Biochemist: The target is a HEPN domain-containing protein from Pyrobaculum.

Target sequence: MPPVHPKWLERHVRHMEEALRGAERGDAQWACYNAYVAVRALLMGLQGYDPYAPLPLLTALPSLVKKVVGNPAEGVLECAYCLERRLHDPDAVKCVKCADVISQALFPASTQWAR

Starting nanobody: QVQLVESGGGLVQPGGSLRLSCAASGFTFSSITIRSMGWFRQAPGQGLEAVAAISLISGTTYYADSVKGRFTISRDNSKNTLYLQMNSLRAEDTAVYYCAAASVPALTNPQYYPYWGQGTLVTVSS

In silico complex, binder last:
Amino acid sequence: MPPVHPKWLERHVRHMEEALRGAERGDAQWACYNAYVAVRALLMGLQGYDPYAPLPLLTALPSLVKKVVGNPAEGVLECAYCLERRLHDPDAVKCVKCADVISQALFPASTQWAR
Amino acid sequence: QVQLVESGGGLVQPGGSLRLSCAASGFTFSSITIRSMGWFRQAPGQGLEAVAAISLISGTTYYADSVKGRFTISRDNSKNTLYLQMNSLRAEDTAVYYCAAASVPALTNPQYYPYWGQGTLVTVSS
């Protein structure tokens, strides 16, 4: 399996940083938006998308997680639904935690992320 | 710059307990820079094994099957210190134990941990 392009991991890290900054200052919309984008960056990378090409049409986050992970644990899928819903009803703590849970499922020992 | 310093290793009899500490500097556990920390060990002639890990964001933990129920990873954000409480120690727990930190959710994968301590030796022997 080819390694994931390192730009996607960089985007994930930067957006998670912004999500945490938003949570620290009570900006739930910023926190949830960035947490969502951070998770999508990992999912785009795992699918082999070119980080410099135009982004494809949006797929709902739970569907994308199922596509990439195959058989995600119930808690991972629930986090995908939560993160999608919280774009419109933000809760900074929930968004940051859900993004971290999904991200962990995308970093198993057998995944070869480029550094 | 991130630095990690382990302490608390030593010689202990089987069935005994030790608590390892990993003092961190150059970042804080509440900062947005480091997201994953863990304890890894290497016995003589063996490869590196993940022992326990924690997300500094969600608190999610991992334990190797060989240590579940005996070891507990924890942290104290006010002291910027990670802990490994090791109970019911066995001879096979003898190893050099390393603390590691990463800016990604790398929990069990040492390839994604750029920051490592010097290690602390744990010897379990009767």
């Amino acid at each position: 399996m080819p390694p994931v392009h390192p730009k996607w991991l960089e985007r994930h890290v930067r957006h998670m940083e912004e999500a945490l900054r938003g949570a620290e200052r009570g900006d739930a919309q910023w926190a949830c938006y960035n947490a969502y984008v951070a998770v999508r960056a990992l999912l785009m990378g795992l699918q082999g998308y070119d980080p410099y090409a135009p982004l494809p049409l949006l797929t709902a986050l739970p569907s994308l997680v199922k596509k990439v992970v195959g058989n995600p644990a119930e808690g991972v899928l629930e986090c995908a639904y939560c993160l999608e819903r919280r774009l419109h009803d933000p809760d900074a703590v929930k968004c940051v935690k859900c993004a971290d849970v999904i991200s962990q499922a995308l970093f198993p020992a057998s995944t070869q992320w480029a550094r | 710059q991130v630095q990690l310093v382990e302490s608390g290793g030593g010689l202990v009899q089987p069935g005994g307990s030790l608590r390892l500490s990993c003092a961190a500097s150059g970042f804080t556990f509440s900062s947005i820079t480091i997201r994953s920390m863990g304890w890894f060990r290497q016995a003589p002639g063996q490869g590196l094994e993940a022992v326990a890990a924690i997300s500094l964001i969600s608190g999610t933990t991992y334990y190797a099957d060989s240590v579940k129920g005996r070891f507990t990873i924890s942290r104290d954000n006010s002291k910027n210190t990670l802990y490994l409480q090791m109970n019911s120690l066995r001879a096979e727990d003898t190893a050099v134990y390393y603390c590691a930190a990463a800016s990604v959710p790398a929990l069990t994968n040492p390839q994604y941990y750029p920051y490592w301590g010097q290690g602390t030796l744990v010897t379990v022997s009767s």

Structural biologist: All structures here are modeled, so every effect on binding is a prediction, not a measurement.

Biochemist: What does S103F, in the nanobody's CDR3, do?

Structural biologist: It underperforms the starting design in silico. Serine only grazes target V13, and with phenylalanine the nanobody has no reliable placement. So faint a contact doesn't explain the loss.

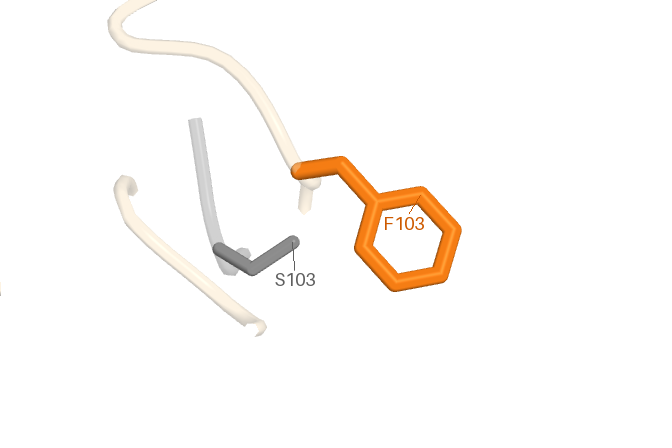
Binder S103F, with the old side chain gray and the new one orange; target residues, blue in close-ups, are too distant to appear. Throughout, dashed lines are the polar contacts of just the one model drawn; the discussion ignores those that don't recur across predictions.

Biochemist: And I32E, in CDR1?

Structural biologist: This mutant underperforms by a wide margin. Isoleucine rests against target E17, L20 and R21, whereas glutamate yields no convincing complex. A carboxylate probably suits neither the nonpolar L20 nor the like-charged E17.

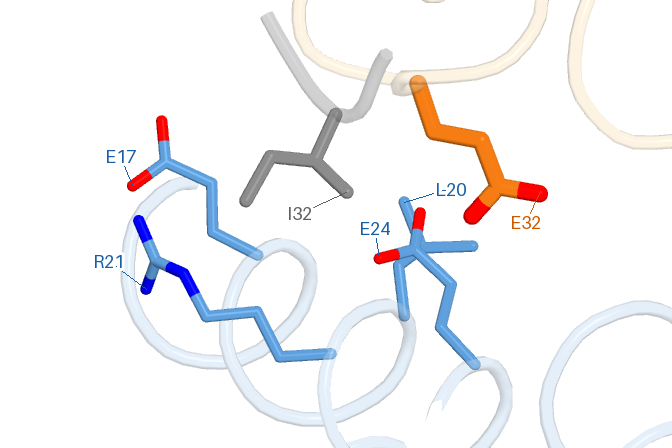
I32E overlaid on the earlier pose, with target E17, L20, R21 and E24.

Biochemist: What about S58H, in CDR2?

Structural biologist: It underperforms in silico. Serine hydrogen-bonds to target D100 and Q104, while histidine leaves the binding mode uncertain. Its ring may be too large to sit so close to D100.

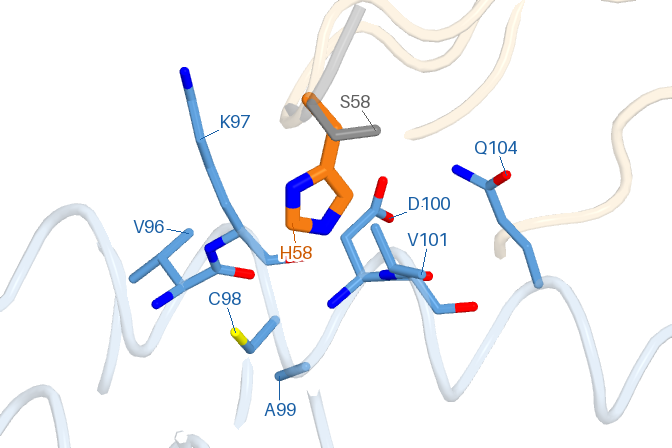
S58H overlaid on the earlier pose, near target K97, D100, V101 and Q104.

Biochemist: How does R35K fare in CDR1?

Structural biologist: Lysine underperforms badly, with no dependable pose. Arginine forms a salt bridge with target D100, hydrogen-bonds to H12 and lies against H12 and M16. Lysine keeps the charge, but presumably cannot span those partners as the broad guanidinium group does.

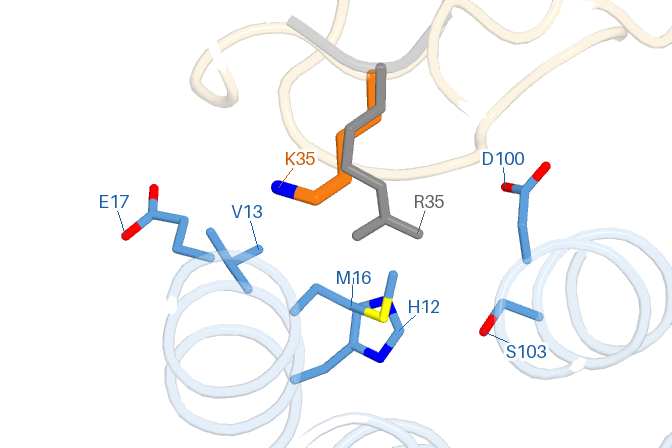
R35K among target H12, M16, D100 and their neighbors.

Biochemist: Back in CDR2, what about S58P?

Structural biologist: It underperforms the current lead, still the starting design, and its docking is unresolved. Proline lacks the hydroxyl that serine offers target D100 and Q104, and may also distort the loop.

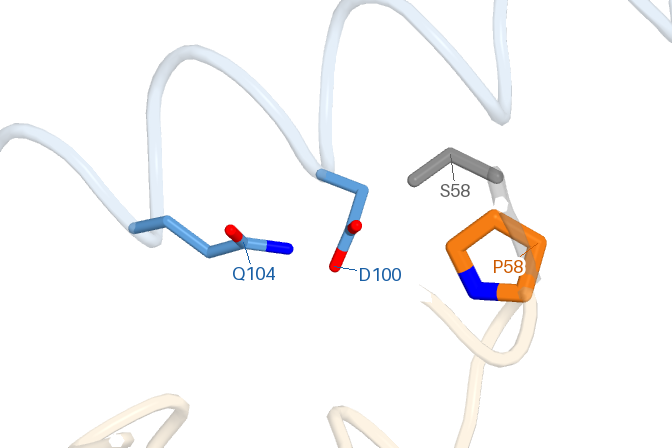
S58P beside target D100 and Q104.

Biochemist: And S58T?

Structural biologist: Threonine also underperforms in silico. It retains a hydroxyl, yet no trustworthy pose shows it reaching target D100 or Q104. Together, the three substitutions suggest that serine's small size matters here.

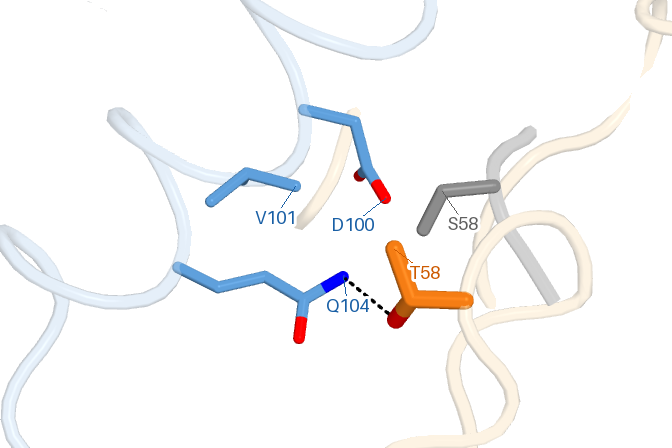
S58T with target D100, V101 and Q104.

Biochemist: What happens with S103R in CDR3?

Structural biologist: It performs about level with the current lead, so serine stays. The faint touch on target V13 gives way to no consistent contact, and binder V104 loses its packing against target L9, at little apparent cost.

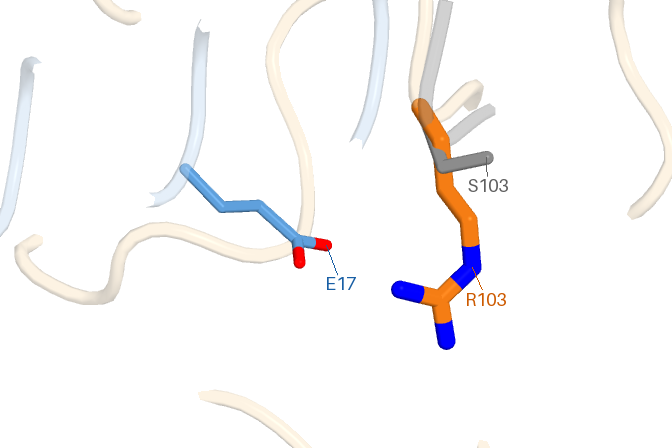
Binder S103R near target E17.

Biochemist: How about S55I, in CDR2?

Structural biologist: The mutant underperforms. Serine donates a hydrogen bond to target D100; with isoleucine, no clear arrangement emerges. A nonpolar side chain would likely crowd that carboxylate while depriving it of a partner.

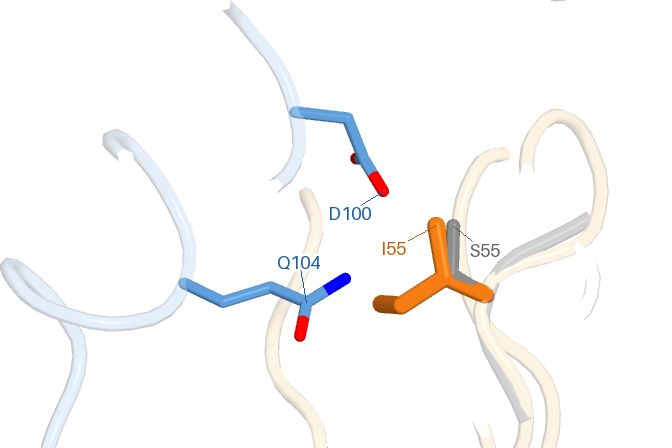
S55I overlaid on the earlier pose, with target D100 and Q104.

Biochemist: And P105F, in CDR3?

Structural biologist: In silico, it underperforms. Proline nestles against target S103, Q104 and F107, but the phenylalanine mutant cannot be placed with confidence. This helical surface may need a compact ring, or the loop may need proline's rigidity.

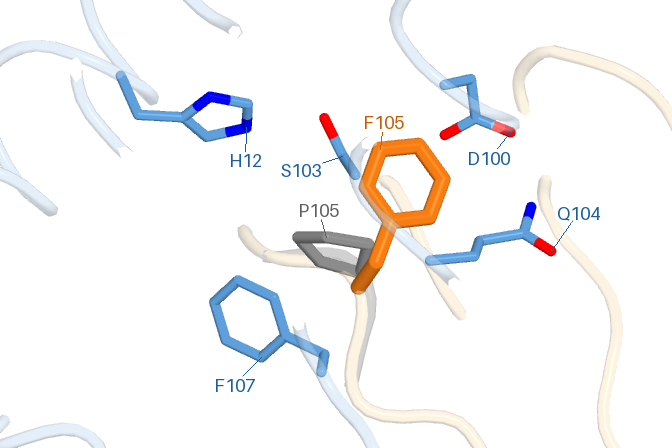
P105F overlaid on the earlier pose, near target S103, Q104 and F107.

Biochemist: What does T60V do in CDR2?

Structural biologist: It outperforms the starting design in silico and becomes the current lead. Threonine leans on target Q104, whereas valine, with a methyl replacing the hydroxyl, just brushes target V101. Meanwhile Q104 loses its hydrogen bond from binder S58, gains one with binder S36 and packs against binder S55. The benefit may come from that rearrangement more than from valine's own contact.

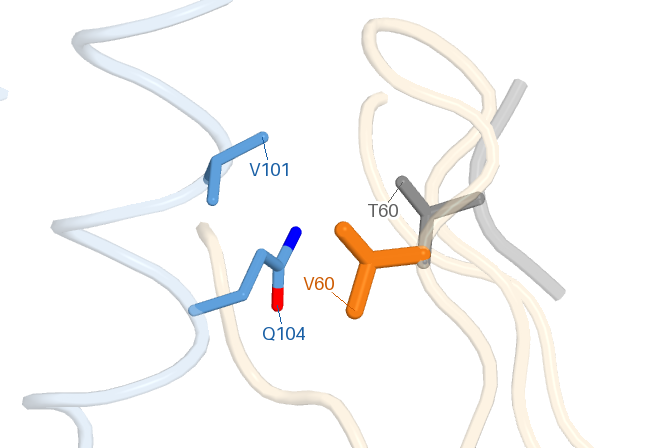
T60V beside target V101 and Q104.

Biochemist: What about P114D, in CDR3?

Structural biologist: This substitution outperforms the current lead and is kept alongside T60V. Proline has no stable contact with the target, while aspartate forms a salt bridge with target R115. Pairing with that positive charge at the target's C-terminus plausibly explains the gain.

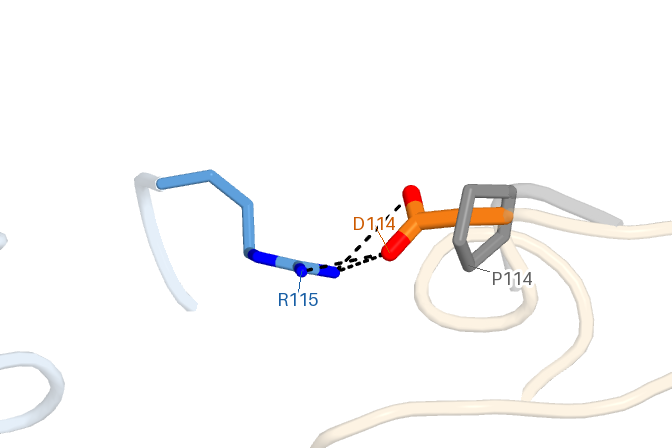
P114D with target R115.

Biochemist: And N109L, in the same loop?

Structural biologist: Leucine outperforms asparagine in silico and is carried forward too. In the preceding lead, asparagine hydrogen-bonds to the backbone of target P108; leucine instead packs against target F107. Covering an aromatic ring may be worth more than a polar bond for which water competes.

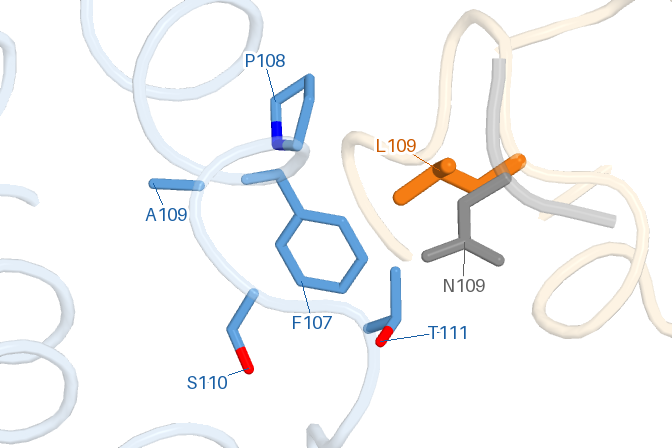
N109L alongside target residues F107 through T111.

Biochemist: How does L109I compare?

Structural biologist: It underperforms the current lead, so leucine stays. Isoleucine touches target P108 as well as F107, but binder Y112 loses a hydrogen bond to the backbone of target T111. Branching nearer the backbone may shift the loop, costing more than the extra contact returns.

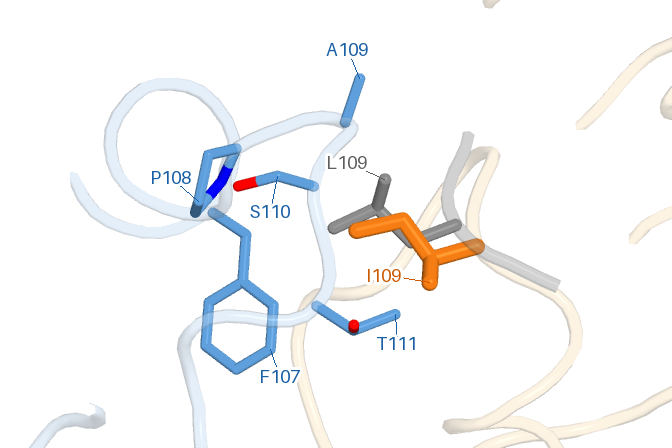
L109I alongside target residues F107 through T111.

Biochemist: What about S55R, in CDR2?

Structural biologist: Arginine underperforms severely. Serine now both hydrogen-bonds to target D100 and packs against Q104, and the mutant has no credible pose. Although its charge complements D100, arginine, like isoleucine, is probably too bulky here.

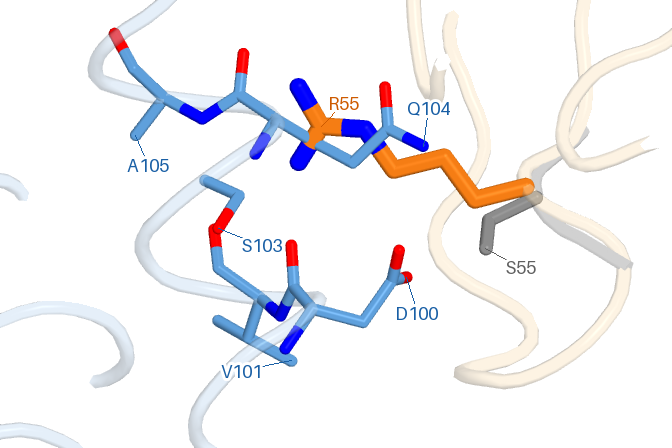
S55R overlaid on the earlier pose, near target D100, V101 and Q104.

Biochemist: And S103N, in CDR3?

Structural biologist: It roughly matches the current lead and isn't adopted. Serine and asparagine both just skim target V13 and R115, consistent with a position at the rim of the interface.

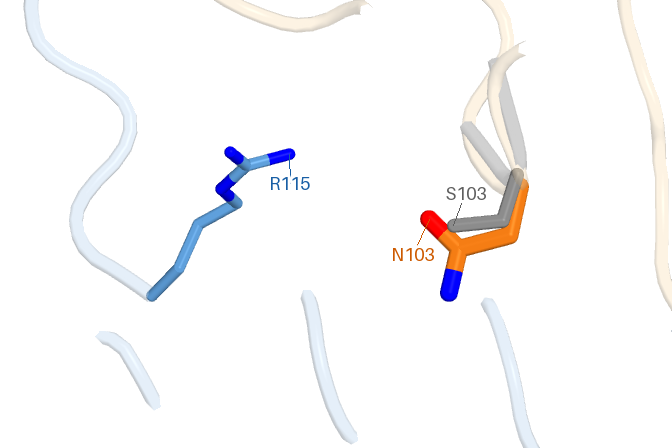
Binder S103N near target R115.

Biochemist: What does P105S do in that loop?

Structural biologist: It underperforms heavily in silico. Proline's fit against target S103, Q104 and F107 gives way to an ill-defined complex. Since both a larger and a smaller residue fare worse, proline's particular shape or backbone constraint seems important.

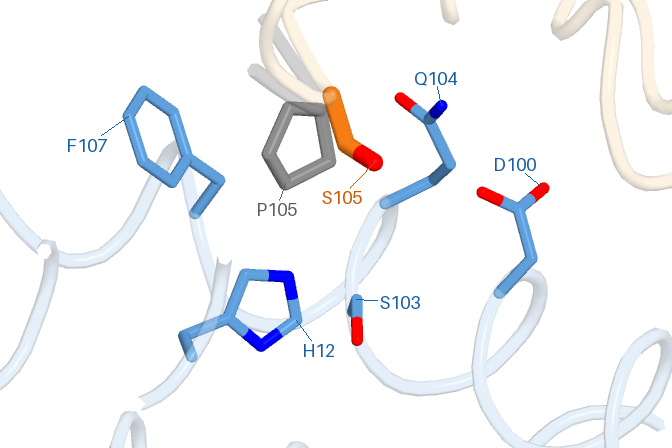
P105S overlaid on the earlier pose, near target S103, Q104 and F107.

Biochemist: And T108I, also in CDR3?

Structural biologist: That mutant greatly underperforms the current lead, so threonine stays. Threonine has no persistent target contact, yet isoleucine leaves the nanobody's placement in doubt. The contacts don't explain this result.

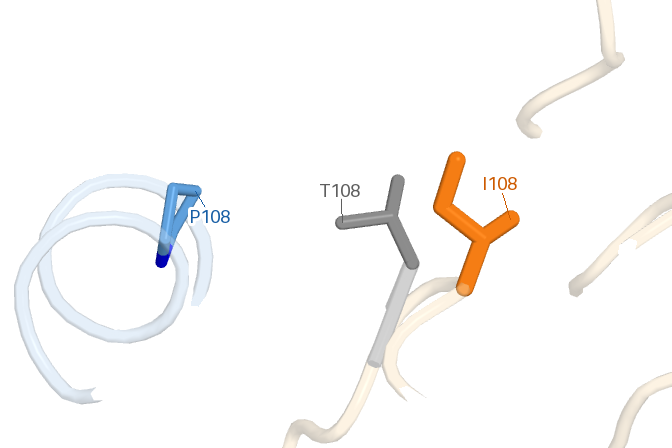
T108I near target P108.

Biochemist: Which design comes out best overall?

Structural biologist: The one combining T60V, P114D and N109L. It far outperforms the start in silico, and its interface is confidently predicted.

Its sequence is: QVQLVESGGGLVQPGGSLRLSCAASGFTFSSITIRSMGWFRQAPGQGLEAVAAISLISGVTYYADSVKGRFTISRDNSKNTLYLQMNSLRAEDTAVYYCAAASVPALTLPQYYDYWGQGTLVTVSS

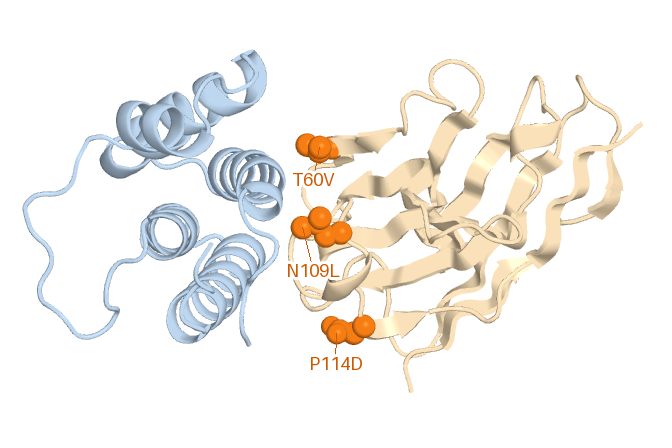
The whole final complex, with the target pale blue, the binder pale orange and the side chains changed by T60V, N109L and P114D as orange spheres.

Biochemist: So what does this target want from a binder?

Structural biologist: The predictions favor a polar center around target D100 and Q104. Binder R35 supplies the salt bridge to D100, the small S55 and S58 hydrogen-bond to the same carboxylate, and binder S36 hydrogen-bonds to Q104.

Around that center they favor nonpolar side chains: binder I32 and I57 on target L20, binder V60 by target V101, and binder L107 against target Q104. Target F107 gathers much of CDR3, namely V104, P105, A106, L109 and Y112. Along the target's tail, binder Y112 hydrogen-bonds to the backbone, and an aspartate at binder position 114 pairs with target R115.

In the binder, the predictions argue against an acid at 32, lysine at 35, anything bulkier than serine at 55 or 58, replacing P105, and isoleucine at 108 or 109. Binder position 103 tolerates arginine or asparagine, but phenylalanine there is disfavored.